The binder covers a largely nonpolar patch of a putative quinol monooxygenase from Acidocella sp., where a helix runs into a proline-rich loop and a neighbouring strand. The binder is a nanobody of 118 residues, and both chains are numbered sequentially, not by an antibody scheme. Nothing here is measured in a laboratory: structures and outcomes alike are computed predictions.

Target sequence: MAQSEQIHVFAILIAQPGKEQILRDALLAMIEPTKKEPGCISYMIHQDQKNPAAFYFFEIYKDQAATDFHMGSPYLAALVDEVGPILTAPPVIAQTKLIGGS

Starting nanobody sequence: QVQLQESGGGLVQPGGSLRLSCAASGSLSGINLVGWYRQVPGKERELVATITSSGNTYFADSARGRFTISRGNAKNTVYLQMNNLKPEDTAVYYCWSFDVRPFGGTTWGQGTQVTVSS

Predicted structure:
């Protein structure tokens, strides 16, 4: 029941050349405020092994309200404002429901 | 979700100027990023300029020093001022926006043609 309400969020941010470390540090700083959210179950940030400028998020929120809380947070808005100028494209964000797995 | 419509494209001689406009169907207040891409047929889109909600800007190396990006007073328009235009600037220019809030996401305009030719 609780897992069927969960929202799994995937995101992709890609840094401009030479901005990889700046982006990495800014993204890692999101962990502290996000883990304090009562509805955030998991918040994981990954760096692509072949393209170090590419960063992938896998996030789990307990329900849509928790997801909306995170997406509307002032610290997420501030992150996008800070890193937007150093990205190669707009962030990709997908809110998904789990439909299968082991 | 806002809808975006570009205007201001056209034919211009090298060294000339054009001002592109991006009109939104609603307010761009609170929209995190607004910007311009350009595309030459058969090539990938090139990010030209970005402006954040706080007014921070980015320009591609090919545009830096020649282009400026600004928000209009009505808060539903973004402008790309292009000066000292070169034949290499010939492309379809697309306005885009990104809103991280729920049900936001990325929105693209229809594009406006800029042609720099003698």
């Amino acid at each position: 029941m609780a897992q069927s309400e969960q929202i799994h969020v995937f995101a992709i941010l890609i840094a401009q050349p030479g901005k990889e470390q700046i982006l990495r540090d800014a993204l890692l700083a999101m962990i502290e405020p996000t883990k304090k959210e009562p509805g955030c179950i998991s918040y994981m940030i990954h760096q692509d092994q072949k393209n170090p400028a590419a960063f992938y998020f896998f996030e789990i929120y307990k329900d849509q309200a928790a997801t909306d809380f995170h997406m509307g947070s002032p610290y997420l808005a501030a992150l996008v404002d800070e890193v937007g100028p150093i990205l190669t494209a707009p962030p990709v964000i997908a809110q998904t429901k789990l439909i299968g797995g082991s | 979700q806002v809808q975006l419509q570009e205007s201001g494209g056209g034919l211009v001689q090298p060294g000339g100027s054009l001002r592109l406009s991006c009109a939104a169907s609603g307010s761009l207040s609170g929209i995190n990023l607004v910007g311009w891409y350009r595309q030459v047929p058969g090539k990938e889109r090139e990010l030209v300029a970005t402006i954040t909600s706080s007014g921070n800007t980015y320009f591609a190396d090919s545009a830096r020093g020649r282009f400026t990006i600004s928000r209009g007073n009505a808060k539903n328009t973004v402008y790309l001022q292009m000066n000292n235009l070169k034949p290499e600037d010939t492309a379809v220019y697309y306005c885009w926006s990104f809103d991280v809030r729920p049900f936001g996401g990325t929105t693209w305009g229809q594009g406006t043609q800029v042609t720099v030719s003698s």

In the starting model, the binder's CDR1 residues Asn32 and Leu33 rest on Val80 of the target helix. In CDR2, Thr52, Ser53 and Ser54 hydrogen-bond to target Asp81, and Tyr58 reaches target Gln16 and Pro85. CDR3 spreads from the helix to target Pro90, Pro91 and Ile93, while framework residues Tyr37 and Leu47 meet the target loop around Thr88. Each mutant is made from the running best, initially this design, and compared with it. All replacements are in the binder.

Predicted binding after replacing threonine 52 with serine is on par with that of the running best. Both side chains offer a hydroxyl to target Asp81, and the hydrogen bond survives. Serine lacks the methyl group and loses the contact with target Pro85, which appears to matter little. Thr52 stays.

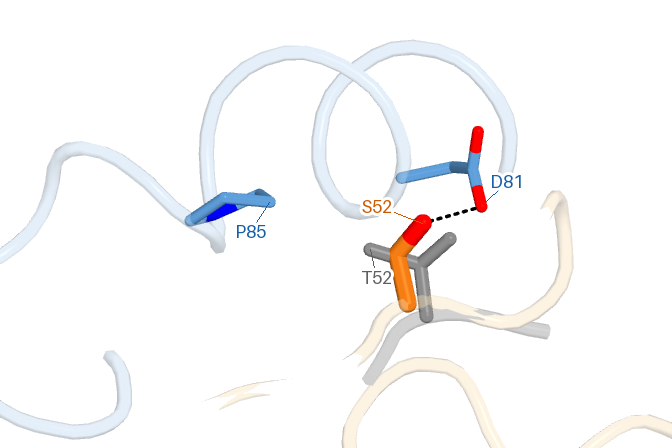
Threonine 52 to serine beside target Asp81 and Pro85, with the old side chain in gray, the new one in orange and target residues in blue. Throughout, dashed lines are the polar contacts of just the one model drawn; the text follows the consensus of the predictions, so the two can differ.

Checked in silico, leucine 33 to lysine looks like a large downgrade. Leu33 lies against target Val80 and Gly84, where the absence of a glycine side chain lets it approach the helix closely. The lysine mutant cannot be placed on the target with confidence. A likely reason is the cost of burying a charge on this nonpolar spot.

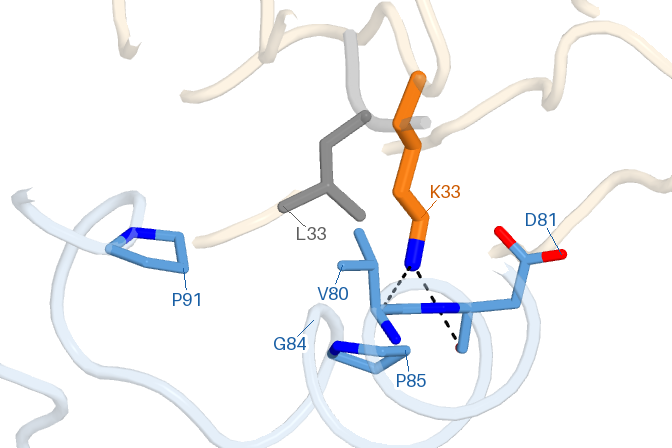
Leucine 33 to lysine, with target Val80, Asp81, Gly84, Pro85 and Pro91.

Asparagine 32 to isoleucine, together with leucine 33 to histidine, is predicted to hurt binding badly. Both original residues touch target Val80, and the mutant has no reliable bound arrangement. A polar ring may suit the leucine's place poorly, but the branched isoleucine could equally be responsible.

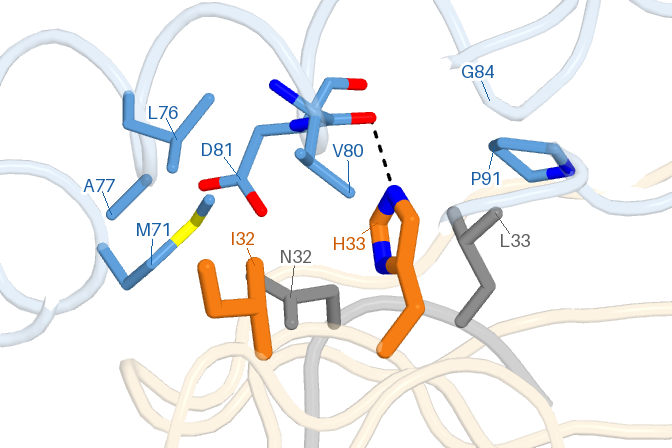
Asparagine 32 to isoleucine and leucine 33 to histidine, with target residues including Leu76, Val80 and Gly84.

Computed affinity following serine 53 to tryptophan turns out essentially unchanged. Ser53 hydrogen-bonds to target Asp81 through both its backbone and its hydroxyl, and tryptophan keeps only the backbone bond. The position evidently has room for a large ring, and its hydroxyl seems dispensable while its neighbours still engage the carboxylate. The replacement is not kept.

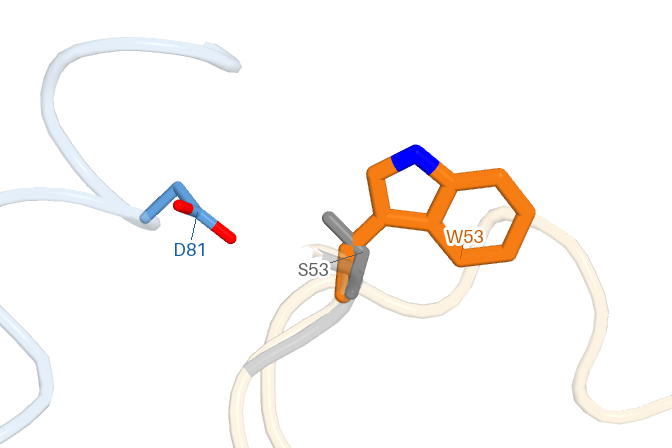
Serine 53 to tryptophan, next to target Asp81.

The mutant combining leucine 33 to tryptophan with arginine 101 to serine should come out far behind the running best. Arg101 in CDR3 only grazes target Met71, whereas Leu33 sits directly on the helix. No dependable complex emerges. Crowding by the indole against target Val80 and Gly84 is plausible, although the two replacements are not separated.

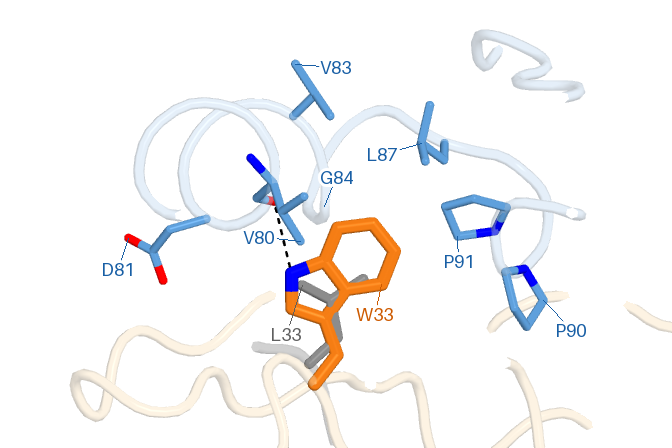
Leucine 33 to tryptophan, with target residues including Val80, Gly84, Leu87 and Pro91.

With tyrosine 58 changed to arginine, predicted binding falls. Tyr58 lies against target Gln16 and Pro85 and hydrogen-bonds to the glutamine, while arginine retains only the proline. Elsewhere, binder Ser53 loses its side-chain bond to Asp81 and Phe98 leaves Pro90. New contacts from binder Thr106 to the Pro91 backbone and from Trp108 to Pro90 do not compensate. A flat ring probably covers this site better than a flexible, charged chain.

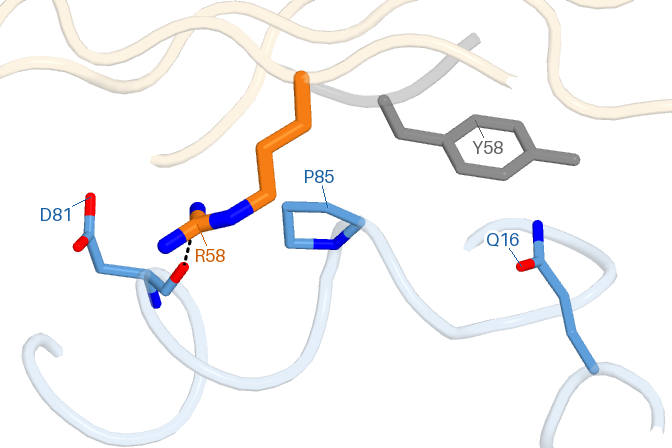
Tyrosine 58 to arginine, with target Gln16, Asp81 and Pro85.

Modelled binding after asparagine 32 to leucine and valine 100 to isoleucine is worse than that of the running best. Asn32 touches target Val80, and Val100 in CDR3 touches Leu76 and Val80. Extra hydrocarbon might seem suited to such partners, yet the mutant's placement is uncertain. Shape may matter as much as hydrophobicity here, though neither replacement can be singled out.

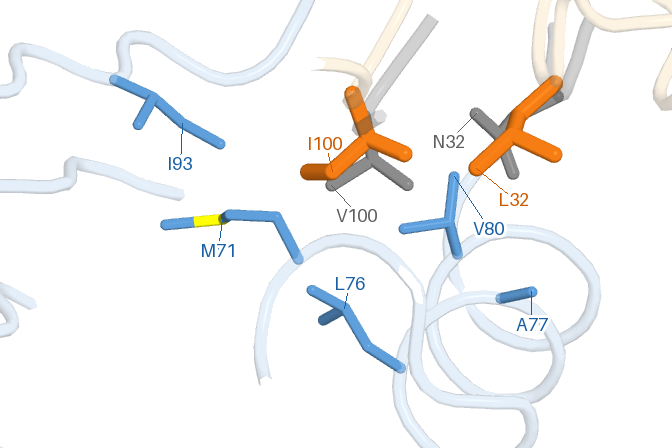
Asparagine 32 to leucine and valine 100 to isoleucine, with target Met71, Leu76, Ala77, Val80 and Ile93.

In silico, tyrosine 58 to lysine looks like a downgrade. Like arginine, lysine keeps target Pro85 and gives up Gln16. The same changes follow at binder Ser53, Phe98, Thr106 and Trp108. In addition, binder Tyr37 gains a bond to the Ala89 backbone and Pro102 leaves Met71. The agreement between the basic residues suggests that the ring helps to seat the whole binder.

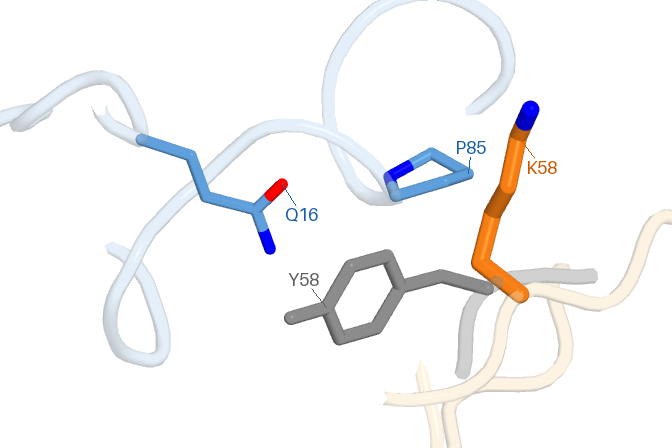
Tyrosine 58 to lysine, with target Gln16 and Pro85.

Leucine 33 to serine, paired with arginine 101 to glutamate, is computed to neither help nor hurt binding. The binder, however, docks differently. Ser33 trades target Val80 and Gly84 for Gly72, hydrogen-bonding to its backbone, and Glu101 lies against Ile93 instead of near Met71. The tie therefore says little about serine in the leucine's original place, and the mutant is not carried forward.

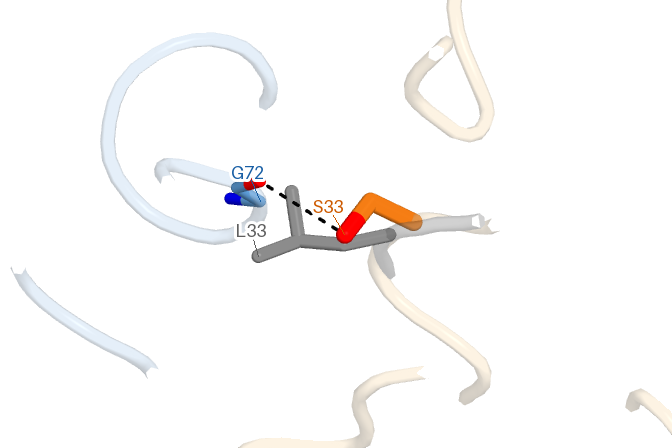
Leucine 33 to serine near target Gly72, with the old binder superimposed on the new pose.

Predicted affinity following phenylalanine 103 to proline turns out much higher. Neither residue makes a lasting contact with the target from this CDR3 position, and the only change noted elsewhere is that binder Val100 leaves target Val80. The contacts thus do not explain the gain. Proline restricts the backbone and may favor a loop shape suited to binding. This mutant becomes the running best.

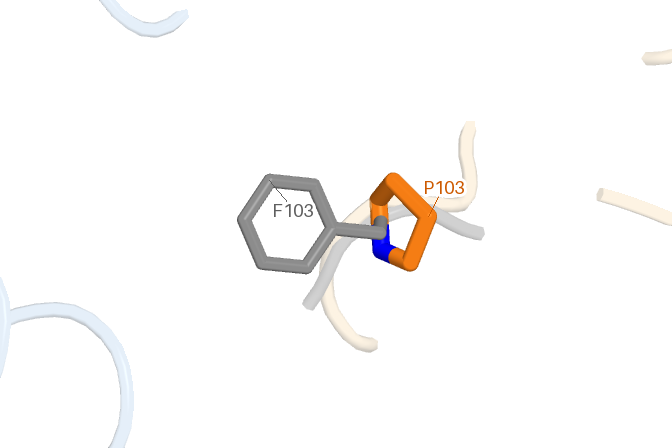
Phenylalanine 103 to proline, with no target residue close enough to be drawn.

Leucine 33 to valine, combined with asparagine 56 to histidine, is expected to finish far behind the running best. Asn56 in CDR2 only brushes target Asp81 and Pro85, and the mutant finds no convincing position on the target. Valine is nonpolar but shorter than leucine and may fail to reach across Val80 and Gly84. A contribution from the histidine cannot be excluded.

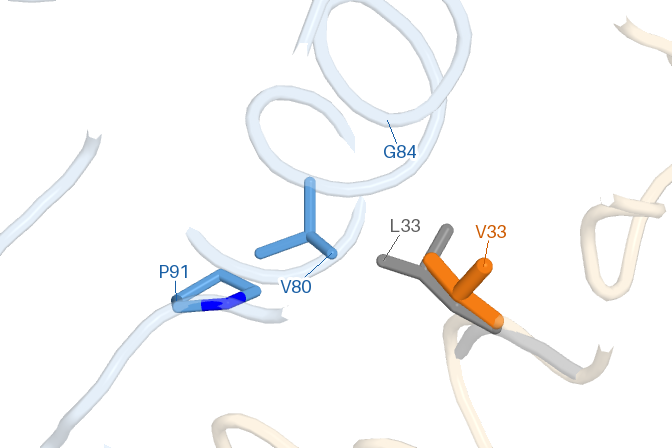
Leucine 33 to valine, superimposed on the earlier design's pose, with target Val80, Gly84 and Pro91.

With asparagine 32 to lysine and phenylalanine 98 to tryptophan in place, modelled binding falls steeply. Phe98 in CDR3 bridges helix, loop and strand by touching target Val80, Pro90, Pro91 and Ile93. Tryptophan keeps Val80 and Ile93 but exchanges the prolines for Leu76, while Lys32 leaves Val80 to hydrogen-bond to the Met71 backbone. The binder shifts, gaining contacts through Trp96, Val100 and Pro102 but losing those of Leu33 with target Gly84, Leu47 with Thr88 and Thr52 with Pro85. Either larger side chain could be displacing it.

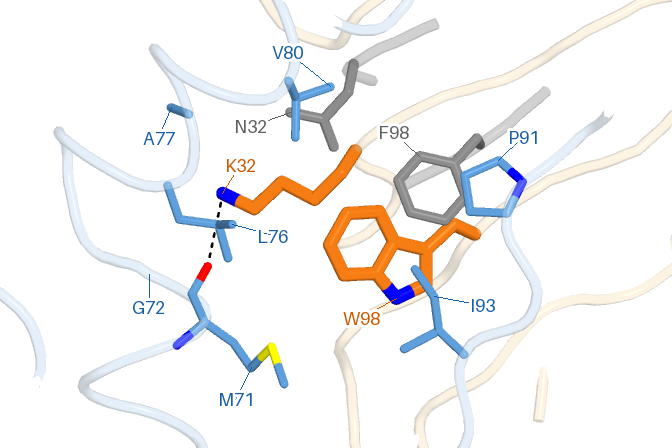
Asparagine 32 to lysine and phenylalanine 98 to tryptophan, with target residues including Met71, Leu76, Val80, Pro91 and Ile93.

Computed binding after phenylalanine 98 to isoleucine is far worse than that of the running best. This replacement alone leaves the complex without a well-defined arrangement. Isoleucine is hydrophobic too, so the site probably needs the reach and flat face of the phenyl ring to span target Val80, the prolines and Ile93.

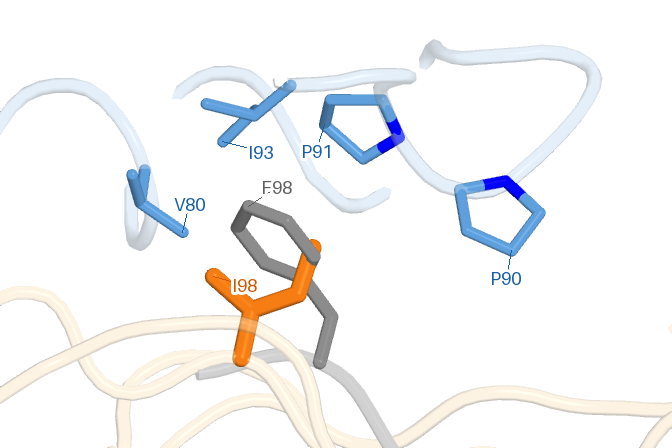
Phenylalanine 98 to isoleucine, with target Val80, Pro90, Pro91 and Ile93.

Evaluated in silico, proline 102 to arginine with glycine 104 to threonine looks like an upgrade. Pro102 rests on target Asp68 and Met71, whereas Arg102 only just reaches Gln95. Gly104 has no persistent partner, and Thr104 lightly touches target Ile93. Such faint contacts hardly account for the gain, which may reflect CDR3 settling toward the target strand. Neither replacement can be credited alone, and both are carried into the new running best.

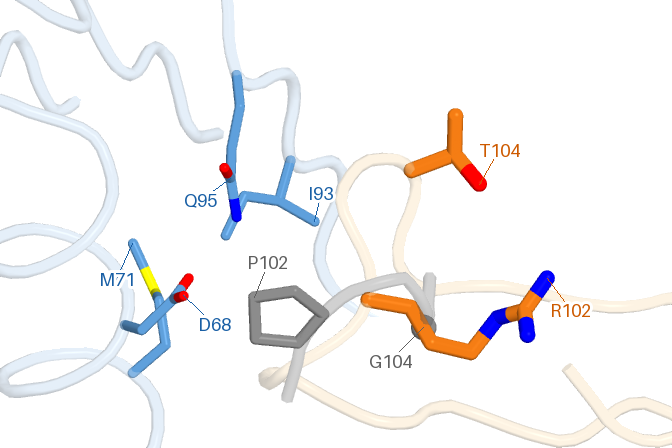
Proline 102 to arginine and glycine 104 to threonine, with target Asp68, Met71, Ile93 and Gln95.

Tyrosine 58 to leucine, together with phenylalanine 98 to aspartate, is predicted to hurt binding severely. The mutant loses the ring on target Gln16 and Pro85 as well as the ring between Val80 and the prolines, and no trustworthy complex results. A carboxylate among nonpolar residues is probably costly, but both positions have already proved sensitive on their own.

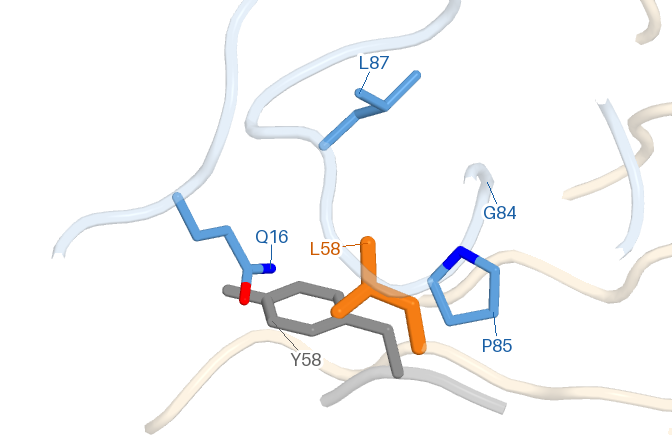
Tyrosine 58 to leucine, with target Gln16, Gly84, Pro85 and Leu87.

Modelled affinity following tyrosine 58 to phenylalanine and glycine 105 to serine is about unchanged. Phe58 loses the hydrogen bond to target Gln16 but still lies against Gln16 and Pro85. Ser105 skims target Ile93, where glycine had no steady contact. Unless the serine masks a loss, the ring at position 58 matters more than its hydroxyl. Neither replacement is retained.

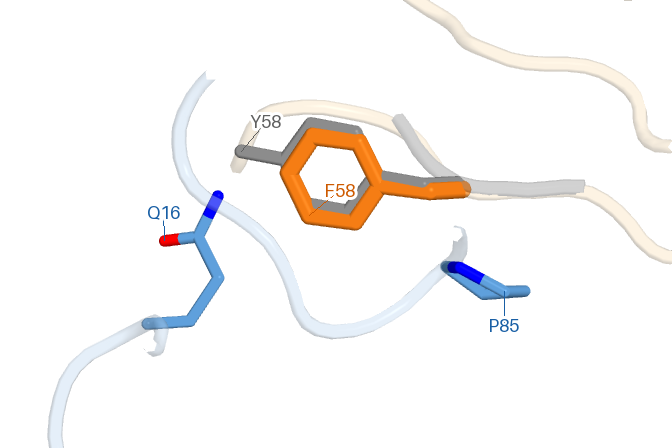
Tyrosine 58 to phenylalanine, with target Gln16 and Pro85.

Threonine 106 to aspartate should come out far behind the running best. Thr106 in CDR3 sits against target Pro90, which aspartate scarcely reaches. Binder Phe98 also loses Pro90, and Leu47 loses Thr88. The proline ring offers nothing to a charge, so exchanging a partly nonpolar side chain for a carboxylate probably loosens the hold on the whole loop.

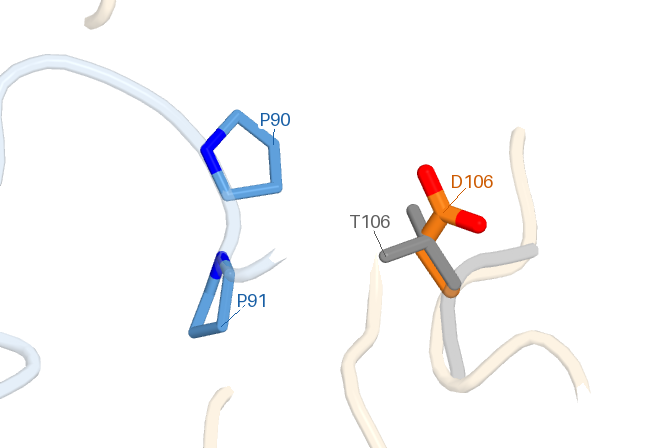
Threonine 106 to aspartate, with target Pro90 and Pro91.

With asparagine 32 changed to tyrosine, predicted binding falls sharply. Tyr32 keeps target Val80, adds Ala77 and hydrogen-bonds to the Met71 backbone, and binder Arg101 gains Met71 and Gly72. Binder Ser53, however, loses its backbone bond to Asp81. The ring may draw the binder along the helix at the expense of CDR2, so added contacts need not mean a better fit.

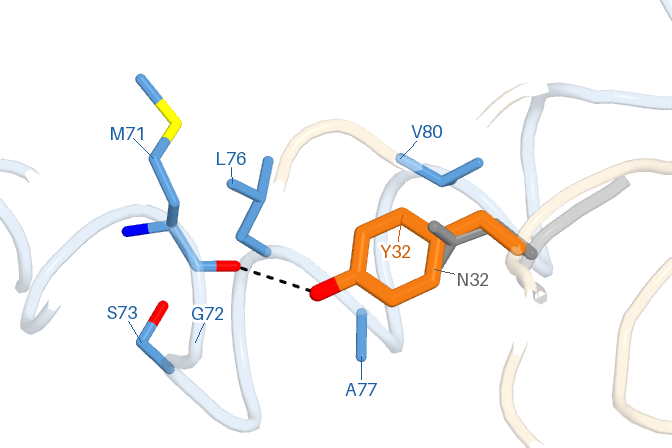
Asparagine 32 to tyrosine, with target residues including Met71, Gly72, Ala77 and Val80.

The best design overall carries proline 102 to arginine, phenylalanine 103 to proline and glycine 104 to threonine. It is predicted to bind far better than the start, with a confidently modelled interface. Most original contacts persist, and binder Pro103 now rests against target Gln95.

Final nanobody sequence: QVQLQESGGGLVQPGGSLRLSCAASGSLSGINLVGWYRQVPGKERELVATITSSGNTYFADSARGRFTISRGNAKNTVYLQMNNLKPEDTAVYYCWSFDVRRPTGTTWGQGTQVTVSS

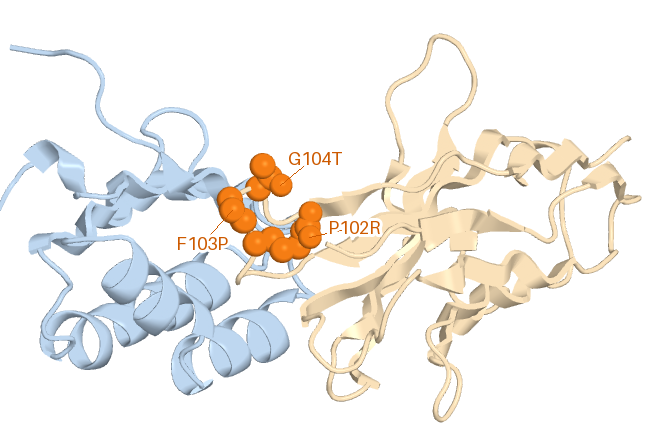
The final complex, with the target in pale blue, the binder in pale orange and side chains that differ from the start as orange spheres.

Against this target, the predictions favor a closely fitted nonpolar core: phenylalanine at binder position 98 spanning target Val80, Pro90, Pro91 and Ile93, leucine at 33 on Val80 and Gly84 in this pose, and threonine at 106 on Pro90. They favor an aromatic ring at 58 against target Gln16 and Pro85, and hydrogen-bond donors at 52 to 54 around Asp81, with serine tolerated at 52 and even tryptophan at 53. Position 32 does best as asparagine, although only tyrosine is tried there alone. The predicted gains come from binder positions 102 to 104 at the edge of the interface, most clearly proline at 103, and perhaps act through loop shape. The changes to avoid are a positive charge at 33 or 58, a negative charge at 106, loss of the phenyl ring at 98 and a bulky ring at 32.